User: A tryptophan on one of the target's loops stands out at this site. The target is a bacterial VOC domain-containing protein, and its partner is a 66-residue minibinder. How do they meet?

Target: MAVTRIVSDLSSSSLEAAQRFYTEVLGLEVVMDHGWIVTLASPTDPSSQISVMTHDAHAPVVPDVSVEVDDLDAAYEAAVQRGDTIVYPVTEEPWGVRRFFAADPDGHVINILSHRREQ

Starting binder: MSKEEKREYIERMAERVFERFVKEGLVLKNEKKNKKLFVKFILYHLEHIKDEKDVERIFRRTFLPQ

Backbone model:
Amino acid sequence: MAVTRIVSDLSSSSLEAAQRFYTEVLGLEVVMDHGWIVTLASPTDPSSQISVMTHDAHAPVVPDVSVEVDDLDAAYEAAVQRGDTIVYPVTEEPWGVRRFFAADPDGHVINILSHRREQ
Amino acid sequence: MSKEEKREYIERMAERVFERFVKEGLVLKNEKKNKKLFVKFILYHLEHIKDEKDVERIFRRTFLPQ
């Protein structure tokens, strides 16, 4: 099992104002806008990205960090074996990922995801 | 292939890949706006794009919500 991507997630009361800050101060570009979430990324390095959202589309909270893994079931089993709090159950989302949220020992909400295998 | 020819080739490739993802239901909202954003971002990374797999990787890592 390997982590392949880590993305900071920031809640926001105004996606427009947040976009202006990240584009004007840091030179990031908006690369995705699904209304409730906007992703900004470096024009020179696409893995350097941040997501800003007003709410999560389906989960009860905005996560603090999103972590992509290549084996979601292994991560989930490890969290369950540890007795970690599962904040949002393993769910297949319509945008092509499987994910769950867990709380770390300090209460940070971690969105753990993998891409759904295509049919 | 010249730089301009490569740019045009990659641009058309990015548009084809985006439209394929639309047909697969992976673009939930703002399809026209998001197509422009995606193609523009791919062209920033022109020197790192060799084929559709590179475009698809960027789509998954930047465009799909997590």

Reply: That tryptophan, W95, touches binder L26, L28 and P65. The binder's second helix lies along target E29 to D33 and the P43 to P46 loop, while its tail reaches the strands bearing S51 and L113. All structures here are predicted, and the outcomes are computed from them, not measured.

User: If we introduce L37F+F41I, should we expect the binder to improve?

Reply: No, expect no meaningful change. The pose shifts: in the second helix, F37 keeps target V31 and trades V30 for E29, S42 and P43, while I41 leaves target V31 and A41 for P43 and T44. Binder L26 loses target W95. Gains may offset losses, and the starting design remains the current lead.

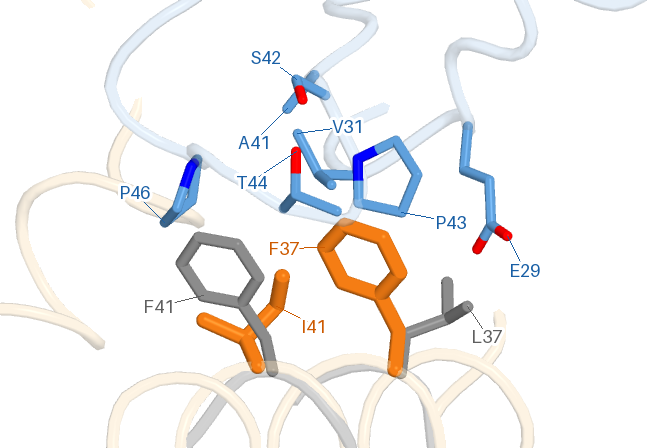
L37F+F41I near target V31, P43 and P46, with the old binder laid onto the new pose, old side chains gray, new ones orange and target residues blue. Here and below, any dashes link polar atoms that lie close in one sampled model; the discussion ignores those that don't recur across predictions.

User: In the computational model, does K33Y+K40P+F63Y tighten or loosen the complex?

Reply: It loosens it. No reliable pose emerges, but removing the lysines rules out their salt bridges to target D33 and E29, and proline may disrupt the second helix. The effect of adding a hydroxyl to binder F63, beside target M32 and H34, cannot be separated out.

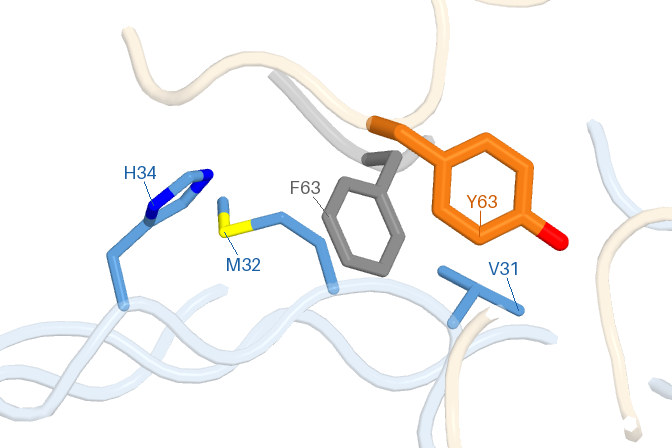
F63Y beside target V31, M32 and H34.

User: True or false: K33V+N34Q+F63H makes the binder weaker.

Reply: True, it is predicted to weaken, and its placement is uncertain. Valine cannot keep the salt bridge to target D33, glutamine may be too long for binder N34's hydrogen bond to that residue's backbone, and histidine offers target M32 a more polar ring. Any of these could contribute.

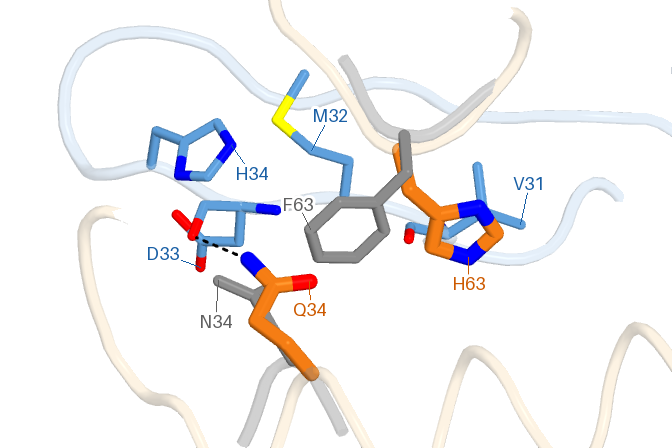
N34Q+F63H with target V31 through H34.

User: Good or bad for binding: L37N?

Reply: Good, according to the prediction, so it enters the current lead. In the second helix, leucine touches target V30 and V31, whereas asparagine touches only V31. Binder T62 now settles against V31 too, and its backbone hydrogen-bonds to target T39, suggesting an indirect benefit from a better-seated third helix.

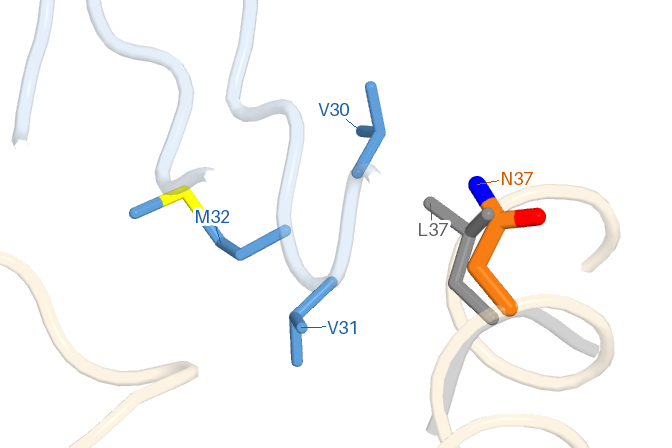
L37N next to target V30, V31 and M32.

User: Would the binder bind better or worse after K40R+T62K?

Reply: Worse, the model suggests, with no dependable pose. Arginine could preserve binder K40's salt bridge to target E29, while a long, charged lysine may fit poorly where T62 meets target V31. This step isolates neither replacement.

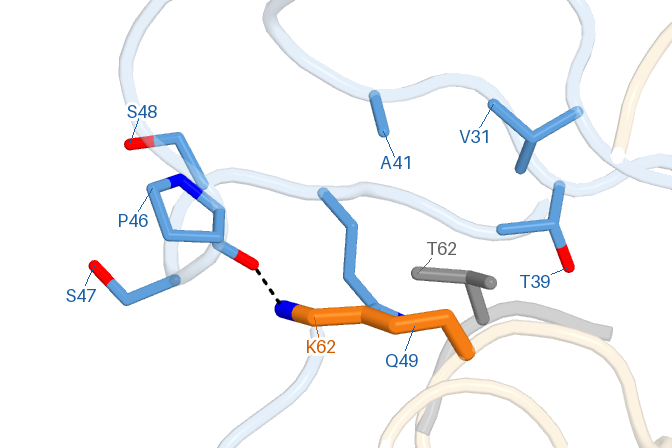
T62K among target V31, T39, A41 and P46.

User: If we introduce E24K+H45N+R61L+F63G, should we expect an improvement?

Reply: Yes, an improvement is expected, and all four carry forward. K24, in the first helix, gains a salt bridge to target E118. L61 removes a positive charge beside target R5, keeps its backbone hydrogen bonds to R5 and Q49, and adds packing against P46 and S47.

N45 touches less of the target loop than histidine but still hydrogen-bonds to P43's backbone. G63 gives up the ring's packing while retaining a backbone bond to target H34, and binder F18 and N34 now meet target M32. The credit belongs to the group.

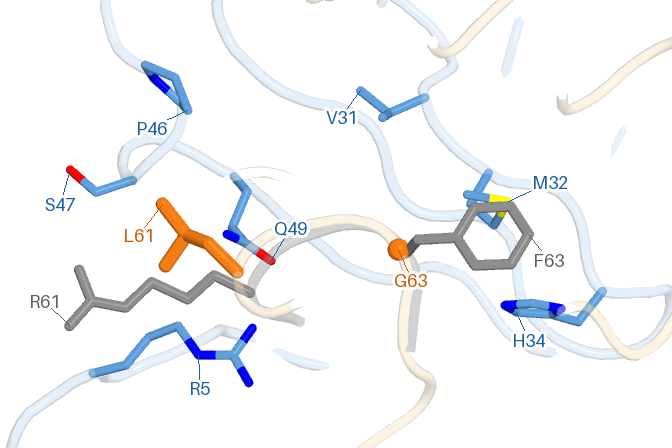
R61L+F63G with target R5, M32, H34 and P46.

User: Does N30H+N45I+L64N tighten or loosen the modelled complex?

Reply: It loosens it greatly, leaving no trustworthy pose. In the current lead, N30 and N45 hydrogen-bond to the target backbone at D33 and P43, and L64 rests on target H115. Isoleucine's side chain cannot hydrogen-bond, and the other replacements may disturb their contacts too.

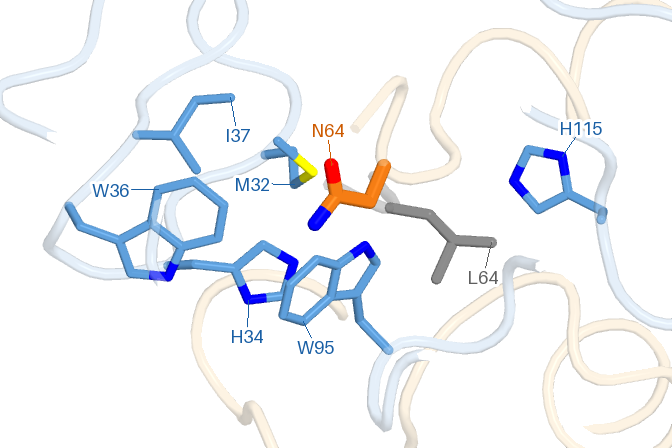
L64N near target H34, W95 and H115.

User: True or false: L26E+N45T+T62V+G63F weakens binding.

Reply: True, weaker binding is predicted. Unlike leucine, charged E26 only grazes target W95, and T45 loses the hydrogen bond to target P43. V62 keeps target V31 but swaps P46 for A41. F63 regains target M32 as binder F18 loses it, and the backbone bonds from binder positions 28 and 63 to target H34 disappear. The ring may be displacing its neighbours.

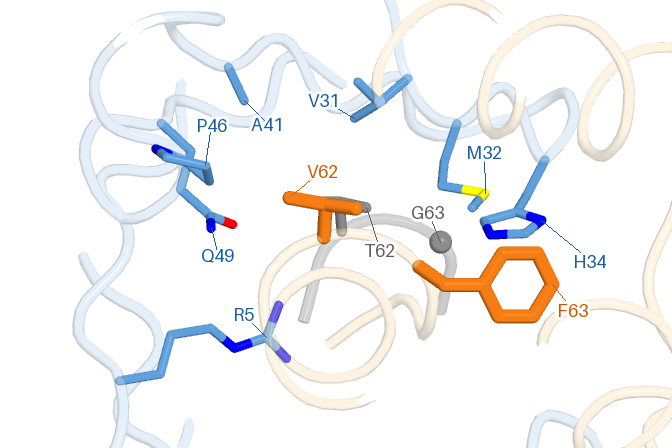
T62V+G63F beside target V31, M32, H34 and A41.

User: Is T62L good or bad for binding?

Reply: Very bad, in the prediction. Threonine sits against target V31 and P46, and with leucine the binder has no well-defined placement. Since this replacement comes alone, it suggests that the spot has little room for a larger side chain, even a hydrophobic one.

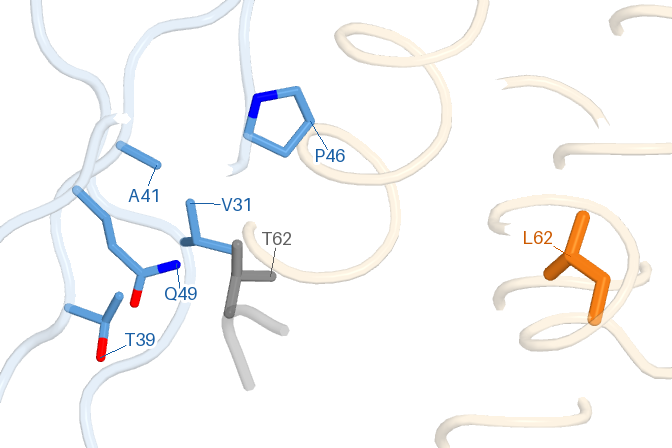
T62L laid onto the earlier design's pose, near target V31, T39 and P46.

User: Would binding be better or worse after N37K+N45T?

Reply: Far worse, as modelled, and the pose is unresolved. Binder N37 only brushes target V30 and V31, so its contacts explain little. Lysine may be hard to accommodate there, and threonine may again miss N45's hydrogen bond to target P43.

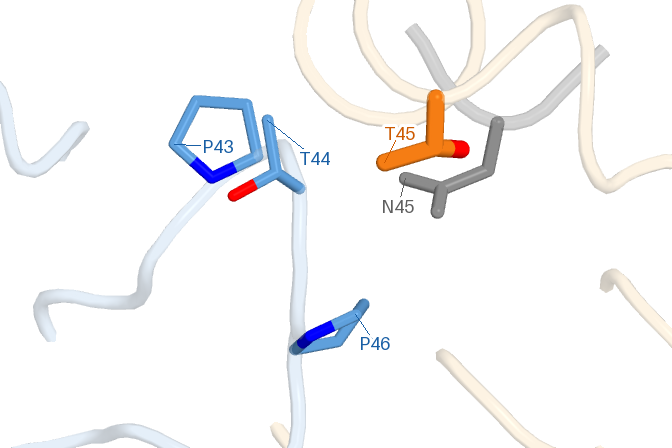
N45T beside target P43, T44 and P46.

User: If we introduce Y44K+R60E+T62L, should we expect the binder to improve?

Reply: No, expect a steep decline, with no credible pose. Y44K removes a ring lying on target E29 and P43, and R60E turns a salt-bridge partner of target E118 into a like charge. However, T62L is very damaging alone, so the others' cost is unknown.

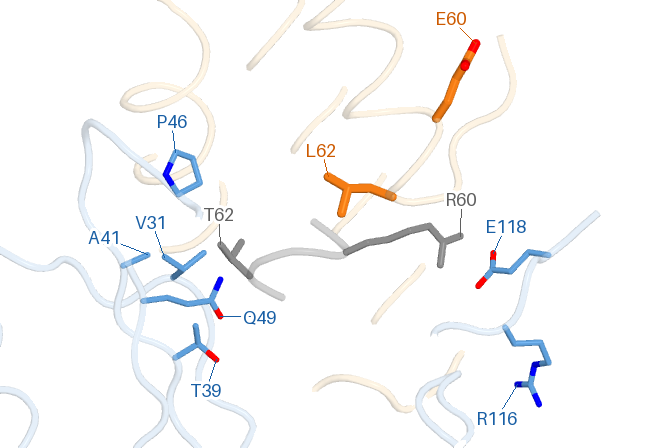
R60E+T62L laid onto the earlier design's pose, with target V31, P46 and E118.

User: In the model, does H48R+Q66H tighten or loosen the complex?

Reply: It tightens it, and both join the current lead. Binder position 48, previously without a stable contact, now hydrogen-bonds to the backbone of target T44. At the tail, H66 keeps glutamine's contacts with target S51, S66, R99, N111 and L113, adding a hydrogen bond to D9 and packing against V7 and I37. Arginine's reach and histidine's polar ring could both help.

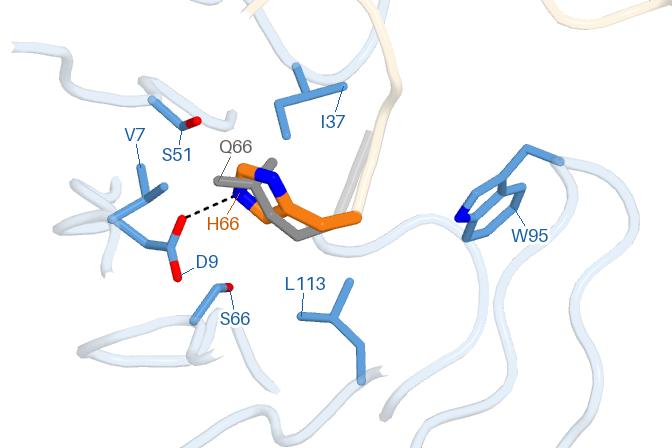
Q66H among target V7, D9, I37, S51 and L113.

User: True or false: L64K makes the binder weaker.

Reply: True, it is expected to be weaker. Lysine keeps leucine's contact with target H115 and adds a hydrogen bond there, while binder L28 gains target W36 and binder H66 bonds to target S66. These added contacts do not explain the decline.

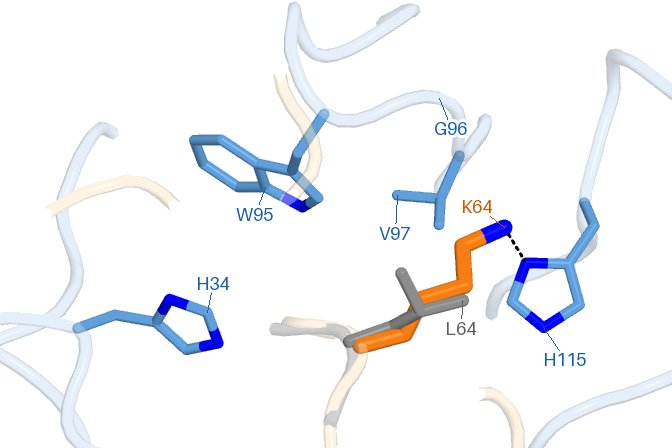
L64K near target W95, V97 and H115.

User: Good or bad for binding: L26M+Y44L+L61F?

Reply: Good, by the prediction, and this becomes the current lead. M26 keeps target W95, and L44 keeps target E29 and P43. Binder L61 by now holds only its backbone bonds to target R5 and Q49, whereas F61 also lies against R5, P46 and S47. Binder L28 gains target W36. The broader ring plausibly helps, though this step does not isolate it.

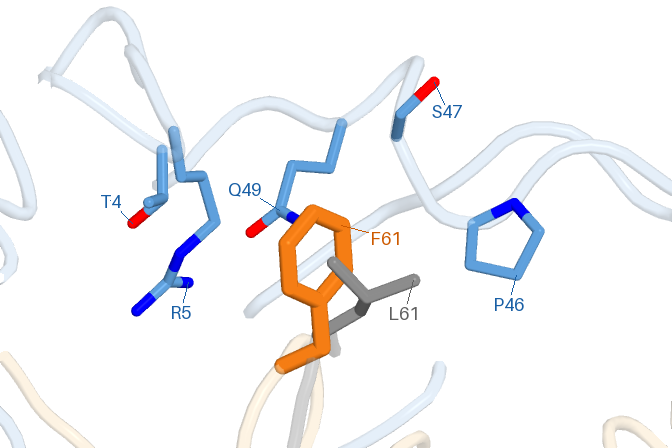
L61F with target R5, P46, S47 and Q49.

User: Would the binder bind better or worse after L28P+L46Q+G63F+H66I?

Reply: Much worse, the model indicates. P28, lacking an amide hydrogen, loses the backbone bond to target H34 and also the contact with W36. F63 likewise loses its H34 bond and meets target M32 as binder F18 and N34 leave it. Nonpolar I66 forfeits the hydrogen bonds to target D9 and S51, plus a backbone bond to N111. Binder position 46 makes no lasting contact either way.

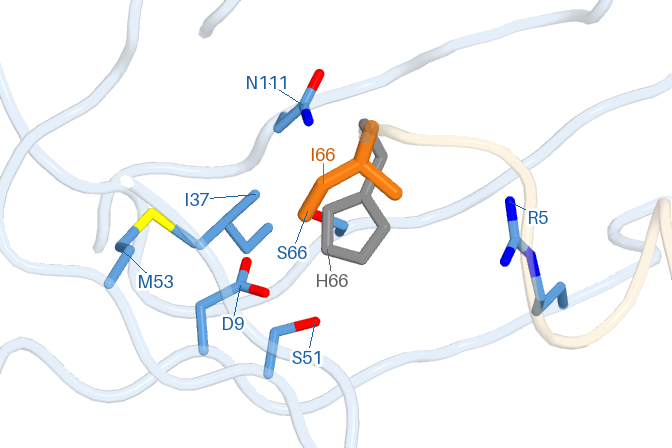
H66I among target D9, I37, S51 and N111.

User: Should we expect an improvement from F18Y+V27H+F41L+F59Y?

Reply: No, expect a large decline, without a reliable pose. Binder F18 and F59 both touch target M32, where hydroxyls may be unwelcome. Leucine may not cover F41's broad patch, which includes target V31, A41 and P46. Binder V27 hardly reaches target H34. No single replacement can be blamed.

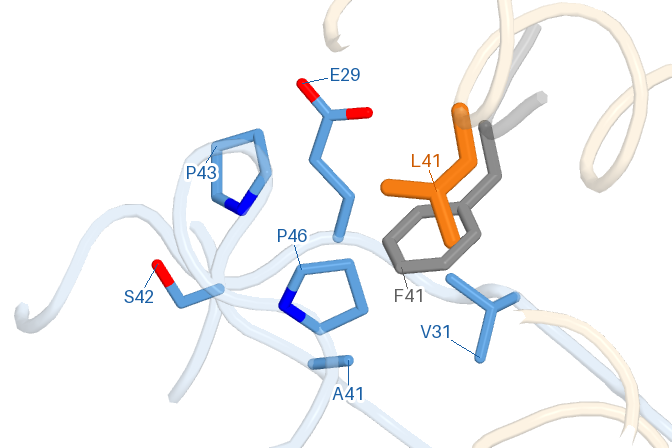
F41L against target E29, V31, A41, P43 and P46.

User: Does P65F tighten or loosen the computed complex?

Reply: It loosens it sharply. Proline nestles against target H34, W36 and W95, with a backbone hydrogen bond to W95. Phenylalanine instead lies against target R5, V7, S66 and L113, and binder L28 loses its packing on H34 and W36. Proline's compact, rigid ring probably holds the tail in position.

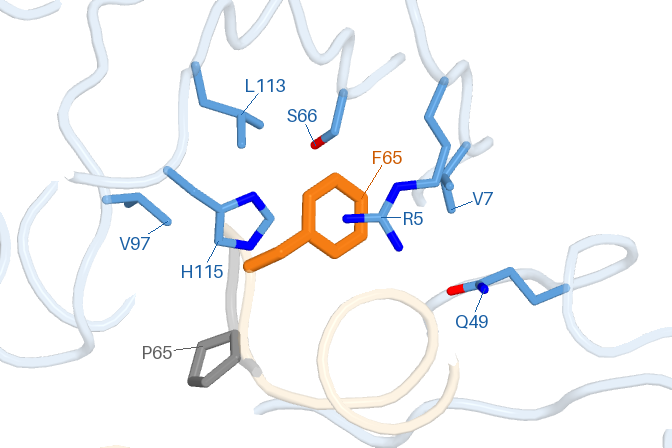
P65F near target R5, V7, S66 and L113.

User: Which design is best overall, and what does this target want?

Reply: The best is the current lead, predicted to bind far better than the start. It carries E24K+L26M+L37N+Y44L+H45N+H48R+R61F+F63G+Q66H.

Final binder: MSKEEKREYIERMAERVFERFVKKGMVLKNEKKNKKNFVKFILLNLERIKDEKDVERIFRFTGLPH

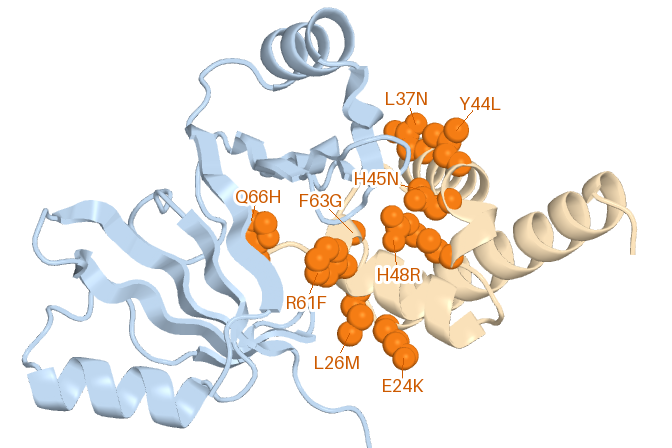
The whole final complex, target pale blue and binder pale orange, with side chains that differ from the start as orange spheres.

The clearest evidence comes from single replacements, where the predictions favor small T62 against target V31 and P46, compact P65 beside target W36 and W95, leucine over lysine at binder position 64, and asparagine over leucine at 37.

Grouped replacements give more tentative preferences. On the binder, they favor hydrophobic residues at 26 and 28 for target W95, phenylalanines at 18 and 59 with glycine at 63 around target M32, and an uncharged, hydrophobic residue at 61 beside target R5. Binder F41 provides broad packing, though isoleucine is tolerated alongside L37F. The favored polar contacts are N45 and R48 to the backbone of target P43 and T44, H66 to target D9 and S51, and positive side chains at 24, 33, 40 and 60 facing the target's acidic residues.

The predictions argue against bulk at binder positions 62, 63 and 65, proline at 28 or 40, and purely nonpolar side chains at 45 and 66.